The target is the large ribosomal subunit protein eL18 from a Nitrososphaeria archaeon: MKKKSENPVLKETIEALKKVAEGRNEAFWSSVLEKLSSPRSRMSVVNVGKISRLTKENDLVLVPGKLLGGGLIDHPVKVGALSASRSAVEKITAVGGSVMSLTDLAKQNPRGSGIIVMGG

The starting binder is an antibody Fv: VH: QVQLQQSRAELARPGASVKMSCKASGYIFDFYIIQWVKQRPGQALEWIGYIFFPEVSAKNNQKFKDKATLTADKSSSTAYMQLSSLTSDDSAVYYCARIDAGSGYWGQGTTLTVSS VL: DIVLTQSPAILSVTPGDSVSLSCRASQSVSKVLHWYQQRSHESPRLLITYASRLASGIPSRFSGNGSGTDFTLNINSVETEDFGMYFCQQLNNYPYTFGGGTKLEIK

Predicted complex (target, then binder):
């Protein structure tokens, strides 16, 4: 409403995540919504190298902020982020991984089971 | 599941331009890359370039820099490739493809025939 | 441009045989190499990512290995649906070039 013009991607993401969490009482997505409501969480920056060090093959990762391409990754992961750089998407795709919106990650994982949250 | 639906076969005259489409359906991917690939009959695949959806930004193989223009419409989840100044060498099947999570998604291909 | 040289160009086998297909890069591509299958009149199908990672839905008789410049696709006990073309693609450097292909055909 009053903040709809400042970051429409963030607003749309919050609205979509509320619908995924609606009626399910899911603590995980409620916690993610709280992180996205925080200015510090929205400013989080996570590089591909950090993901590589802290994950295993085919892990699900949530970045409540921006995914950047710094560093190297040698195994596939599935990453949901608010935004992502071209370099990050290239590196993750090149190893067989994928990058998606937080909304898509939530639709594929309504309970949030197994998702590793990475903040900056 | 993700599907890539490409536009219908095209017949064109030398010197003309054509614009092909590649529409993604299923889970729409704002951060994915759609690559474009050329294959002449009985020949190998050639990488034309790709488009990065969030920024609608393209990266072209230098061989195709003046031949192919890559664009996208995010609201319809559709990637486009325009081929200009057509010659018989442009007669081929053109594929769009996305590679993610070890699943790999390829369109069915669009056949272009350039004849006088 | 990185040139990918696939060999042999044609491989004639009987179903049940095990085969290895080679892809050699003109310079190192680390492990950033994918393998594709293309049956006659079909779109390519992803088999292997990152030199050795089996793609979703691909039978375990397919495997890959290699790093740097030398890569191999293995097919244990070829089945009739495996005949067709096989391509490698590197995604380490622009342009993301493909190999010339290996045709796997029935003997």
């Amino acid at each position: 409403m009053k903040k709809k013009s400042e970051n429409p991607v963030l607003k749309e993401t919050i609205e979509a995540l509320k619908k995924v969490a609606e009626g399910r009482n899911e603590a995980f997505w409620s916690s993610v919504l709280e992180k996205l409501s925080s200015p510090r969480s929205r400013m989080s920056v996570v590089n591909v190298g950090k993901i590589s060090r802290l994950t295993k093959e085919n892990d699900l990762v949530l970045v409540p902020g921006k995914l950047l391409g710094g560093g190297l990754i040698d195994h596939p992961v599935k990453v949901g982020a608010l935004s992502a750089s071209r370099s990050a998407v290239e590196k993750i795709t090149a190893v067989g991984g994928s990058v998606m919106s937080l909304t898509d990650l939530a639709k594929q994982n309504p309970r949030g089971s197994g998702i590793i949250v990475m903040g900056g | 599941q993700v599907q890539l639906q490409q536009s219908r076969a095209e017949l064109a005259r030398p010197g003309a331009s054509v614009k092909m489409s590649c529409k993604a359906s299923g889970y729409i991917f704002d951060f994915y890359i759609i690559q474009w690939v050329k294959q002449r009959p009985g020949q190998a695949l050639e990488w034309i370039g790709y488009i990065f959806f969030p920024e609608v930004s393209a990266k072209n193989n230098q061989k195709f820099k003046d031949k192919a223009t890559l664009t996208a419409d995010k609201s319809s989840s559709t990637a486009y490739m325009q081929l200009s100044s057509l010659t018989s060498d442009d007669s081929a099947v053109y594929y769009c493809a996305r590679i993610d999570a070890g699943s790999g998604y390829w369109g069915q291909g669009t056949t272009l025939t350039v004849s006088s | 441009d990185i040139v990918l040289t696939q060999s042999p160009a044609i491989l004639s086998v009987t179903p049940g045989d095990s085969v290895s297909l080679s892809c050699r890069a003109s310079q190192s591509v680390s492990k950033v190499l994918h393998w594709y299958q293309q049956r006659s009149h079909e779109s390519p199908r992803l088999l292997i990512t990152y030199a050795s990672r089996l793609a979703s839905g691909i039978p375990s008789r397919f495997s890959g290995n290699g790093s740097g410049t030398d890569f191999t696709l293995n097919i244990n006990s070829v089945e009739t649906e495996d005949f067709g073309m096989y391509f490698c693609q590197q995604l380490n450097n622009y342009p993301y070039t493909f190999g010339g292909g290996t045709k796997l055909e029935i003997k």

Numbering runs sequentially along each chain, without an antibody scheme. At the site, heavy-chain Phe31 lies against target Ser83, Ala84 and the strand from Val99 to Ser101. Heavy-chain Ile33, Tyr50 and Phe52 cover the target helix bearing Arg86, Val89 and Glu90, while the CDR-H3 backbone meets target Gly97. Light-chain Tyr50 and Arg53 reach a patch around target Glu57, Asp74 and Val95.

Every structure and binding outcome here comes from computation rather than experiment. Each mutant is made from, and compared with, the best design so far, called the incumbent.

## Heavy-chain Y32D and I99V

Do heavy-chain Y32D and I99V impair binding? Yes, predicted binding is badly impaired. In the incumbent, Tyr32 only grazes target Val99 and Met100, and Ile99 grazes target Thr93. The mutant cannot be placed reliably on the target. Such light contacts hardly explain the loss, though either residue may support the shape of its loop.

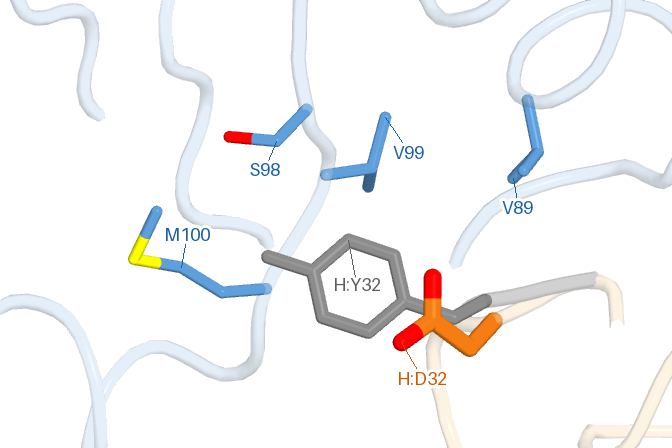
Heavy-chain Y32D is laid onto the incumbent's pose, with the old side chain gray, the new one orange and target Val89, Ser98, Val99 and Met100 blue. Only one of the repeated predictions is pictured each time, with dashes for its possible hydrogen bonds; a bond that most other predictions lack is treated as absent in the text.

## Heavy-chain F52P and A58L

Do heavy-chain F52P and A58L make the binder stickier? No, it is predicted to be far less sticky. Phe52 rests against target Ser85, Arg86 and Val89, and Ala58 brushes Arg86. No dependable complex emerges for the mutant. Proline removes the aromatic surface and may distort CDR-H2, although the leucine could also contribute.

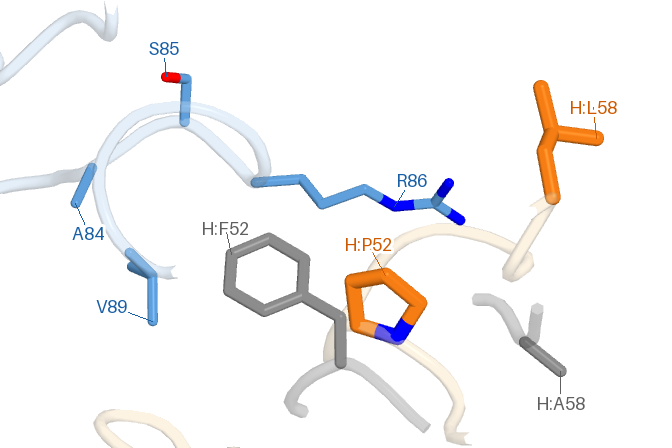
Heavy-chain F52P and A58L are overlaid on the incumbent's pose near target Ser85, Arg86 and Val89.

## Heavy-chain F31Y and F52G

Might the mutant with heavy-chain F31Y and F52G bind more poorly? Yes, much poorer binding is expected, and its position on the target is uncertain. Tyrosine adds a hydroxyl where Phe31 fits against target Ala84 and Val99, while glycine strips away the ring covering target Arg86 and Val89. Either could be responsible.

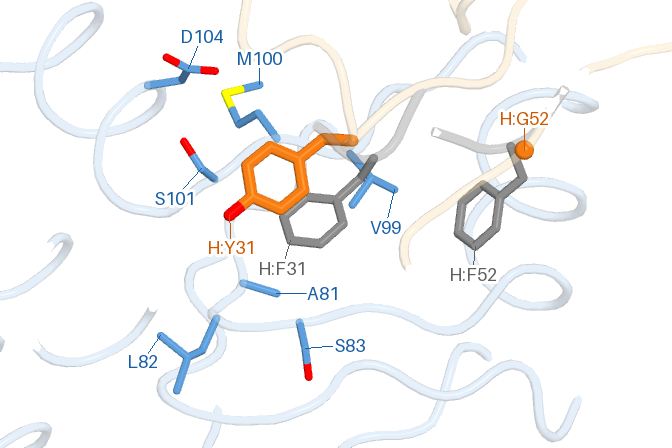
The heavy-chain F31Y and F52G mutant is overlaid on the incumbent's pose near target Ser83, Val99, Met100 and Ser101.

## Heavy-chain I99F and light-chain Y96E

Is heavy-chain I99F with light-chain Y96E affinity-enhancing, affinity-reducing or neutral? It is strongly affinity-reducing in the prediction. Ile99 only skims target Thr93, as Tyr96 does target Glu90, and the mutant has no convincing bound arrangement. The new glutamate might repel Glu90, or the phenylalanine might crowd CDR-H3.

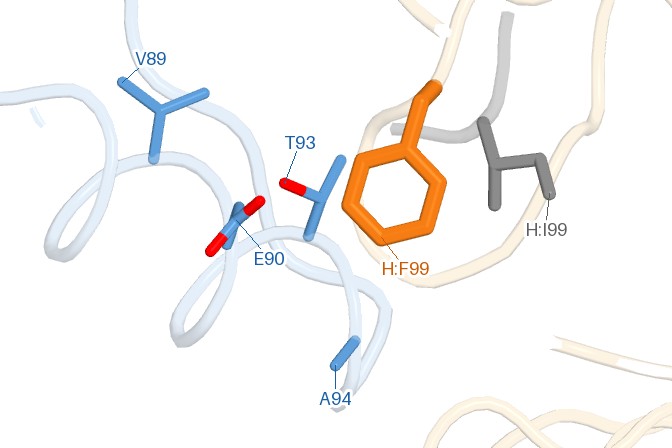
Heavy-chain I99F is overlaid on the incumbent's pose near target Glu90, Thr93 and Ala94.

## Heavy-chain F52Q and S57Y

Is it true that the mutant with heavy-chain F52Q and S57Y binds about as well as the incumbent? No, it is predicted to bind far worse. It gives up the Phe52 ring and the serine that hydrogen-bonds to target Arg86, and its new contacts cannot be trusted. Flexible, polar glutamine plausibly covers target Val89 poorly, but the bulky tyrosine may matter too.

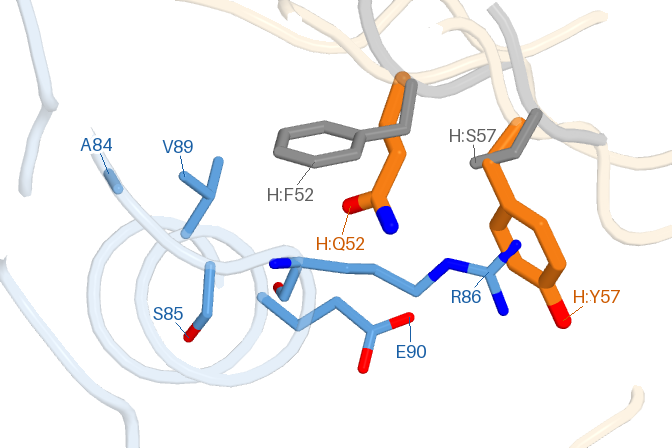
Heavy-chain F52Q and S57Y are overlaid on the incumbent's pose near target Ser85, Arg86, Val89 and Glu90.

## Light-chain Y96V

How does light-chain Y96V stack up against the incumbent? It comes out ahead on predicted binding and becomes the new incumbent. Tyr96 grazes target Glu90, whereas valine makes no lasting target contact. The gains lie elsewhere: heavy-chain Tyr50 and the backbone of heavy-chain Ala58 now hydrogen-bond to target Arg86, and heavy-chain Lys59 leans against it. The smaller side chain may let CDR-H2 settle onto the helix.

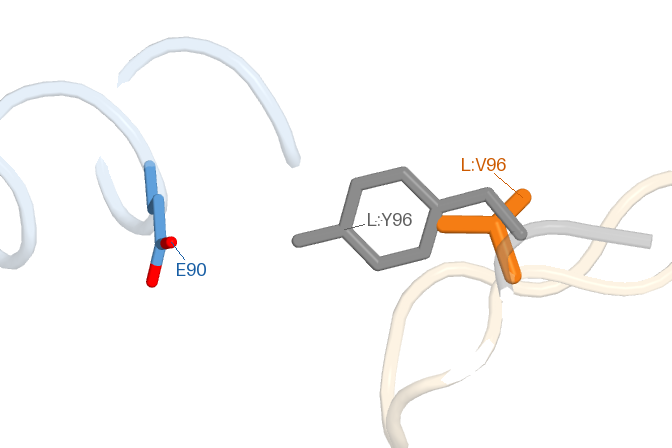
Light-chain Y96V is shown with target Glu90.

## Heavy-chain F31R and light-chain V32I

Do heavy-chain F31R and light-chain V32I impair binding? Yes, severely, according to the prediction. Phe31 nestles against target Ala84, Val99 and Met100, while Val32 just reaches target Ala94. The mutant finds no reliable placement. A charge on that largely nonpolar patch is a plausible cause, though the mutations are not tested separately.

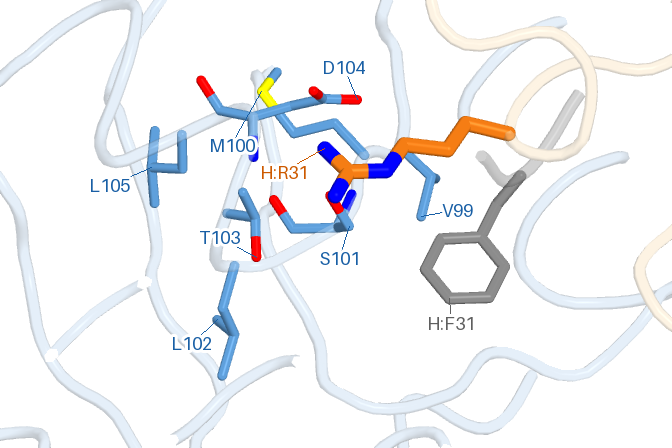
Heavy-chain F31R is overlaid on the incumbent's pose near target Val99, Met100, Ser101 and Asp104.

## Heavy-chain F52Y and light-chain Y94S

Do heavy-chain F52Y and light-chain Y94S make the binder stickier? No, it is computed to be much less sticky, with no trustworthy complex. Tyrosine retains a ring where Phe52 meets target Ser85, Arg86 and Val89, but serine removes the one that Tyr94 lays against target Glu90. That is the more drastic chemical change, although this pair alone cannot assign the loss.

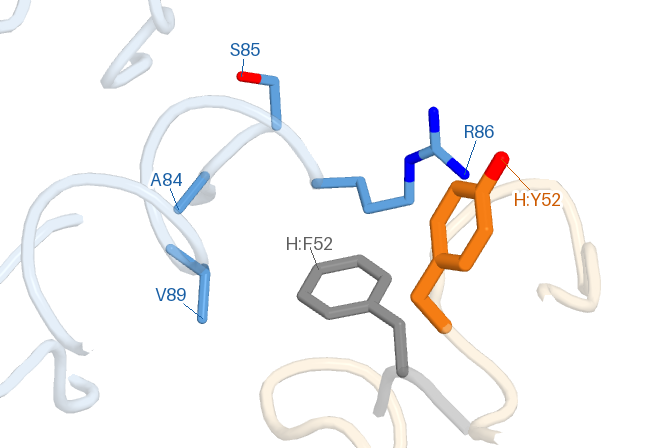
Heavy-chain F52Y is shown with target Ala84, Ser85, Arg86 and Val89.

## Heavy-chain K59W and D100L

Might heavy-chain K59W and D100L give poorer binding? Yes, far poorer binding is expected. Lys59 forms a salt bridge with target Glu90 and lies against Arg86 despite their like charges; tryptophan holds neither contact. Asp100 skims target Thr93, Gly97 and Ser98, whereas leucine presses on Glu90 and Ala94.

Heavy-chain Ser57 and Ala58 also lose their hydrogen bonds to target Arg86, and heavy-chain Phe31 leaves target Ser101. The new nonpolar contact apparently cannot repay this wider disruption.

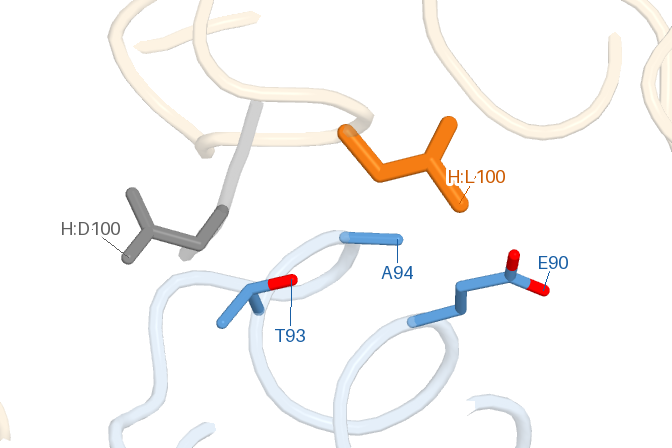
Heavy-chain D100L is shown near target Glu90, Thr93 and Ala94, with the incumbent laid onto the new pose.

## Heavy-chain F52Y and A101G

Do heavy-chain F52Y and A101G enhance affinity, reduce it or leave it alone? They enhance predicted affinity, and both are carried forward. Tyr52 keeps the contacts with target Ser85, Arg86 and Val89 and adds a hydrogen bond to the Ala84 backbone. Gly101 preserves alanine's backbone hydrogen bond with target Gly97. Heavy-chain Lys59 eases off target Arg86, and light-chain Arg53 fits less closely against target Glu57.

The added bond may explain the gain, though glycine could share the credit. Since F52Y is tolerated here, light-chain Y94S looks the likelier cause of the earlier loss.

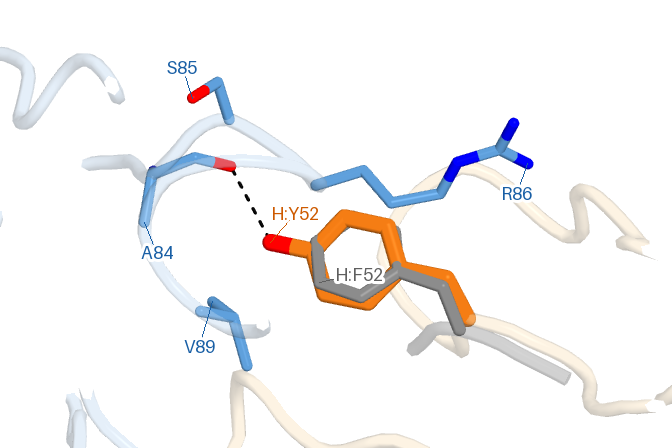
Heavy-chain F52Y appears beside target Ala84, Ser85, Arg86 and Val89.

## Heavy-chain F31L and K59L

Is it true that heavy-chain F31L and K59L leave binding about equal? No, modelled binding is far worse, and the mutant's placement is unreliable. Leucine lacks the broad, flat face that Phe31 offers target Val99 and its neighbours, and it cannot replace the salt bridge from Lys59 to target Glu90. Either loss could matter.

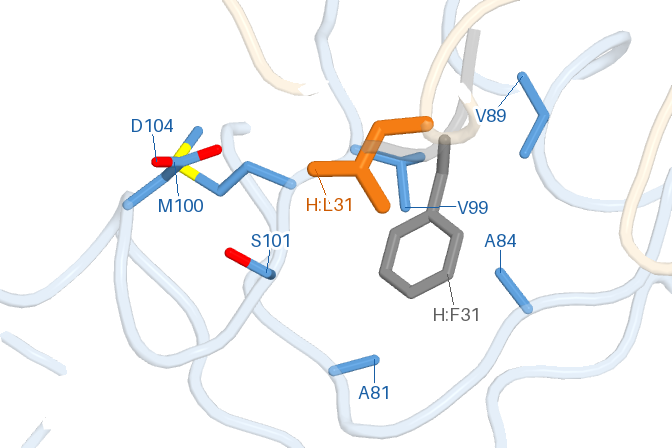
Heavy-chain F31L is overlaid on the incumbent's pose near target Ala84, Val99, Met100 and Ser101.

## Heavy-chain I33L and light-chain R53F

How does heavy-chain I33L with light-chain R53F compare with the incumbent? Predicted binding is roughly level, so the incumbent stays. Leucine covers target Val89 and Glu90 as isoleucine does. Phenylalanine forfeits arginine's salt bridge to target Glu57 and hydrogen bond to the Asp74 backbone, but rests on Glu57, His75 and Pro76. Light-chain Thr49 also gains contact with target Gly96, so packing may offset the lost polar bonds.

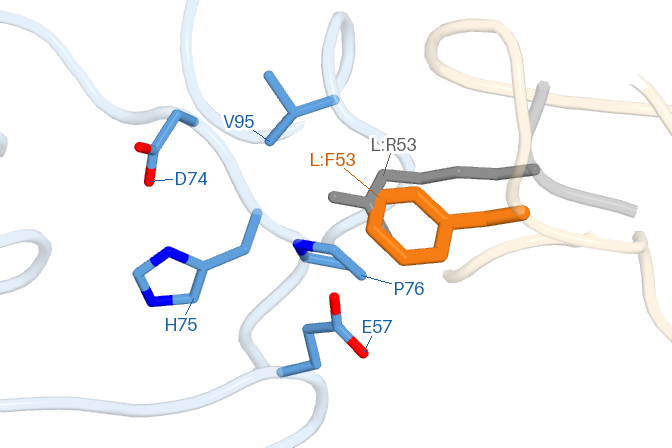
Light-chain R53F is shown with target Glu57, Asp74, His75 and Pro76.

## Heavy-chain I28S and P54G

Do heavy-chain I28S and P54G impair binding? No, they improve predicted binding, and this mutant becomes the incumbent. Ile28 merely brushes target Asp104. Ser28 sits against target Met100 and hydrogen-bonds to the side chain and backbone of Ser101, while both its hydroxyl and its backbone bond to Asp104.

Heavy-chain Phe29 loses contact with target Ser98, as heavy-chain Asp30 does with target Ser101. Neither proline nor glycine at heavy-chain position 54 steadily touches the target, so serine's polar network is the likelier explanation, though an indirect effect of glycine remains possible.

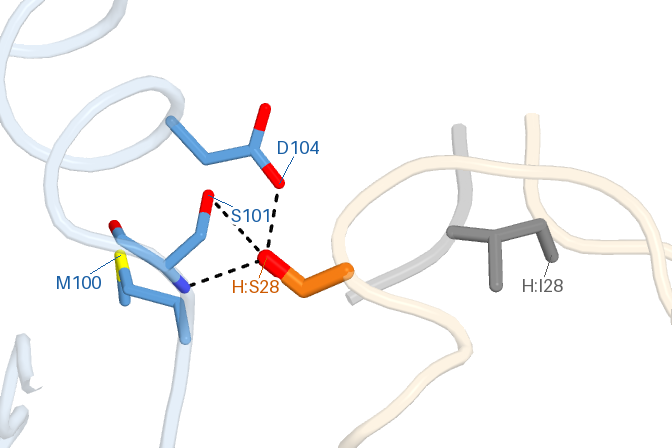
Heavy-chain I28S is shown near target Met100, Ser101 and Asp104, with the previous incumbent laid onto the new pose.

## Heavy-chain S57I

Does heavy-chain S57I make the binder stickier? No, it is predicted to be about equally sticky, and the mutation is not kept. Isoleucine lies against target Arg86, which serine by now only grazes, but the heavy-chain Ala58 backbone loses its hydrogen bond to that arginine. The changes seem to cancel.

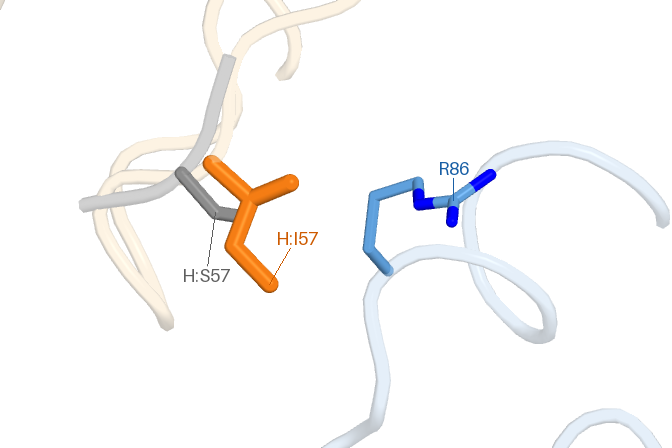
Heavy-chain S57I is shown with target Arg86.

## Heavy-chain G102K and light-chain R53F

Might heavy-chain G102K with light-chain R53F bind more poorly? No, similar binding is expected, and the incumbent stands. Gly102 shares a backbone hydrogen bond with target Gly96, which lysine scarcely reaches, and heavy-chain Asp100 loses contact with target Ser98. Phenylalanine stays against target Pro76 and trades arginine's salt bridge with Glu57 for packing. Neither lost bond appears essential.

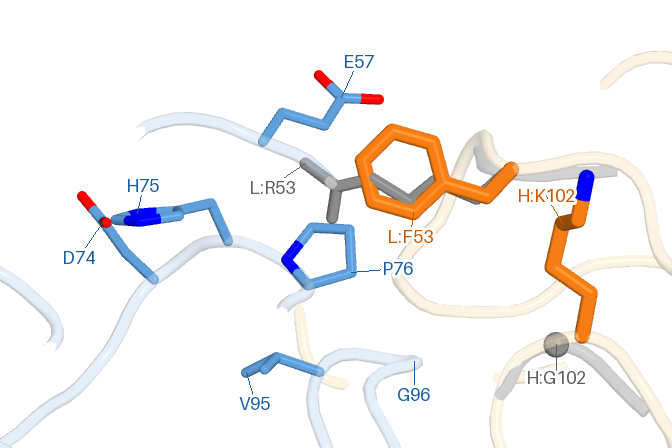
Light-chain R53F and heavy-chain G102K are shown with target Glu57, Pro76, Val95 and Gly96.

## Heavy-chain D30T and light-chain V96Y

Is heavy-chain D30T with light-chain V96Y affinity-enhancing, affinity-reducing or neutral? It is predicted to be neutral, and neither mutation is kept. Asp30, its threonine replacement and Val96 all lack lasting target contacts. The restored Tyr96 hydrogen-bonds to target Glu90, and light-chain Arg53 gains a bond to the target Val95 backbone.

In exchange, heavy-chain Ala58 loses its bond to target Arg86, heavy-chain Lys59 its salt bridge to Glu90, and heavy-chain Asp100 its contact with Ser98. Valine's earlier advantage may therefore depend on the surrounding sequence.

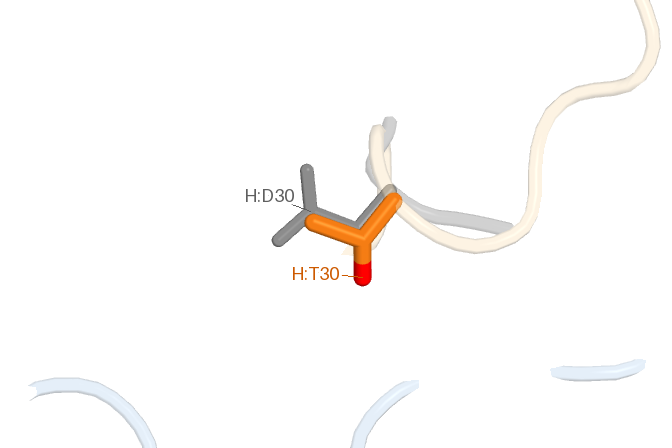
Heavy-chain D30T is shown with no target residue close enough to draw.

## Heavy-chain F31H and light-chain Y50L

Is it true that the mutant with heavy-chain F31H and light-chain Y50L matches the incumbent? No, its computed binding is far worse. Histidine keeps phenylalanine's contacts with target Ser83, Ala84 and Val99 but loses Met100 and Ser101. Leucine still meets target Val95 but loses tyrosine's packing against Asp74 and hydrogen bond to its backbone.

Light-chain His34 and Leu91 gain contacts with target Ala94, and light-chain Arg53 with target Glu57. These apparently fail to compensate, and either mutation could drive the loss.

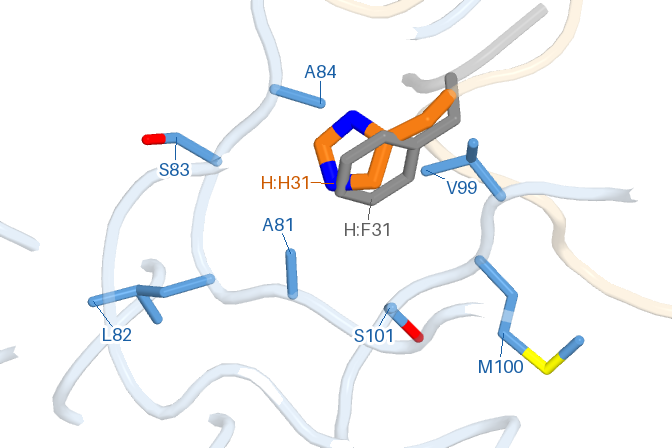
Heavy-chain F31H is shown with target Ser83, Ala84, Val99, Met100 and Ser101.

## Which design comes out best?

The best design carries heavy-chain I28S, F52Y, P54G and A101G with light-chain Y96V. It is predicted to bind far better than the starting Fv, through a confidently modelled interface.

Its sequence is: VH: QVQLQQSRAELARPGASVKMSCKASGYSFDFYIIQWVKQRPGQALEWIGYIYFGEVSAKNNQKFKDKATLTADKSSSTAYMQLSSLTSDDSAVYYCARIDGGSGYWGQGTTLTVSS VL: DIVLTQSPAILSVTPGDSVSLSCRASQSVSKVLHWYQQRSHESPRLLITYASRLASGIPSRFSGNGSGTDFTLNINSVETEDFGMYFCQQLNNYPVTFGGGTKLEIK

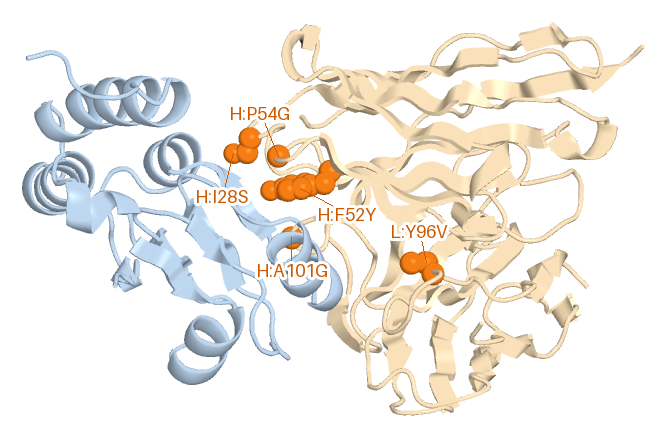
The final complex shows the target in pale blue and the binder in pale orange, with side chains that differ from the start as orange spheres.

## What does this target want from a binder?

The predictions favor aromatic rings at heavy-chain positions 31 and 52: phenylalanine against target Ala84, Val99 and Met100, and tyrosine across target Ser85, Arg86 and Val89, within bonding reach of the Ala84 backbone. A small polar residue at heavy-chain position 28 appears to suit target Ser101 and Asp104.

Around target Arg86 and Glu90, they favor keeping heavy-chain Tyr50 and Lys59 and light-chain Tyr94, with valine at light-chain position 96 helpful in at least one setting. Heavy-chain Gly101 and Gly102 pair backbones with target Gly97 and Gly96, while light-chain Tyr50 covers target Asp74 and Val95. Heavy-chain positions 30, 33, 57 and 102 and light-chain position 53 accept the alternatives tried, without predicted gain.

The predictions argue against replacing heavy-chain Phe31 or Lys59, removing the aromatic ring at heavy-chain position 52 or light-chain positions 50 and 94, and placing acids at heavy-chain position 32 or light-chain position 96. Each warning comes from paired mutations, so the best supported are those that recur most: keep heavy-chain Phe31, and keep heavy-chain position 52 aromatic.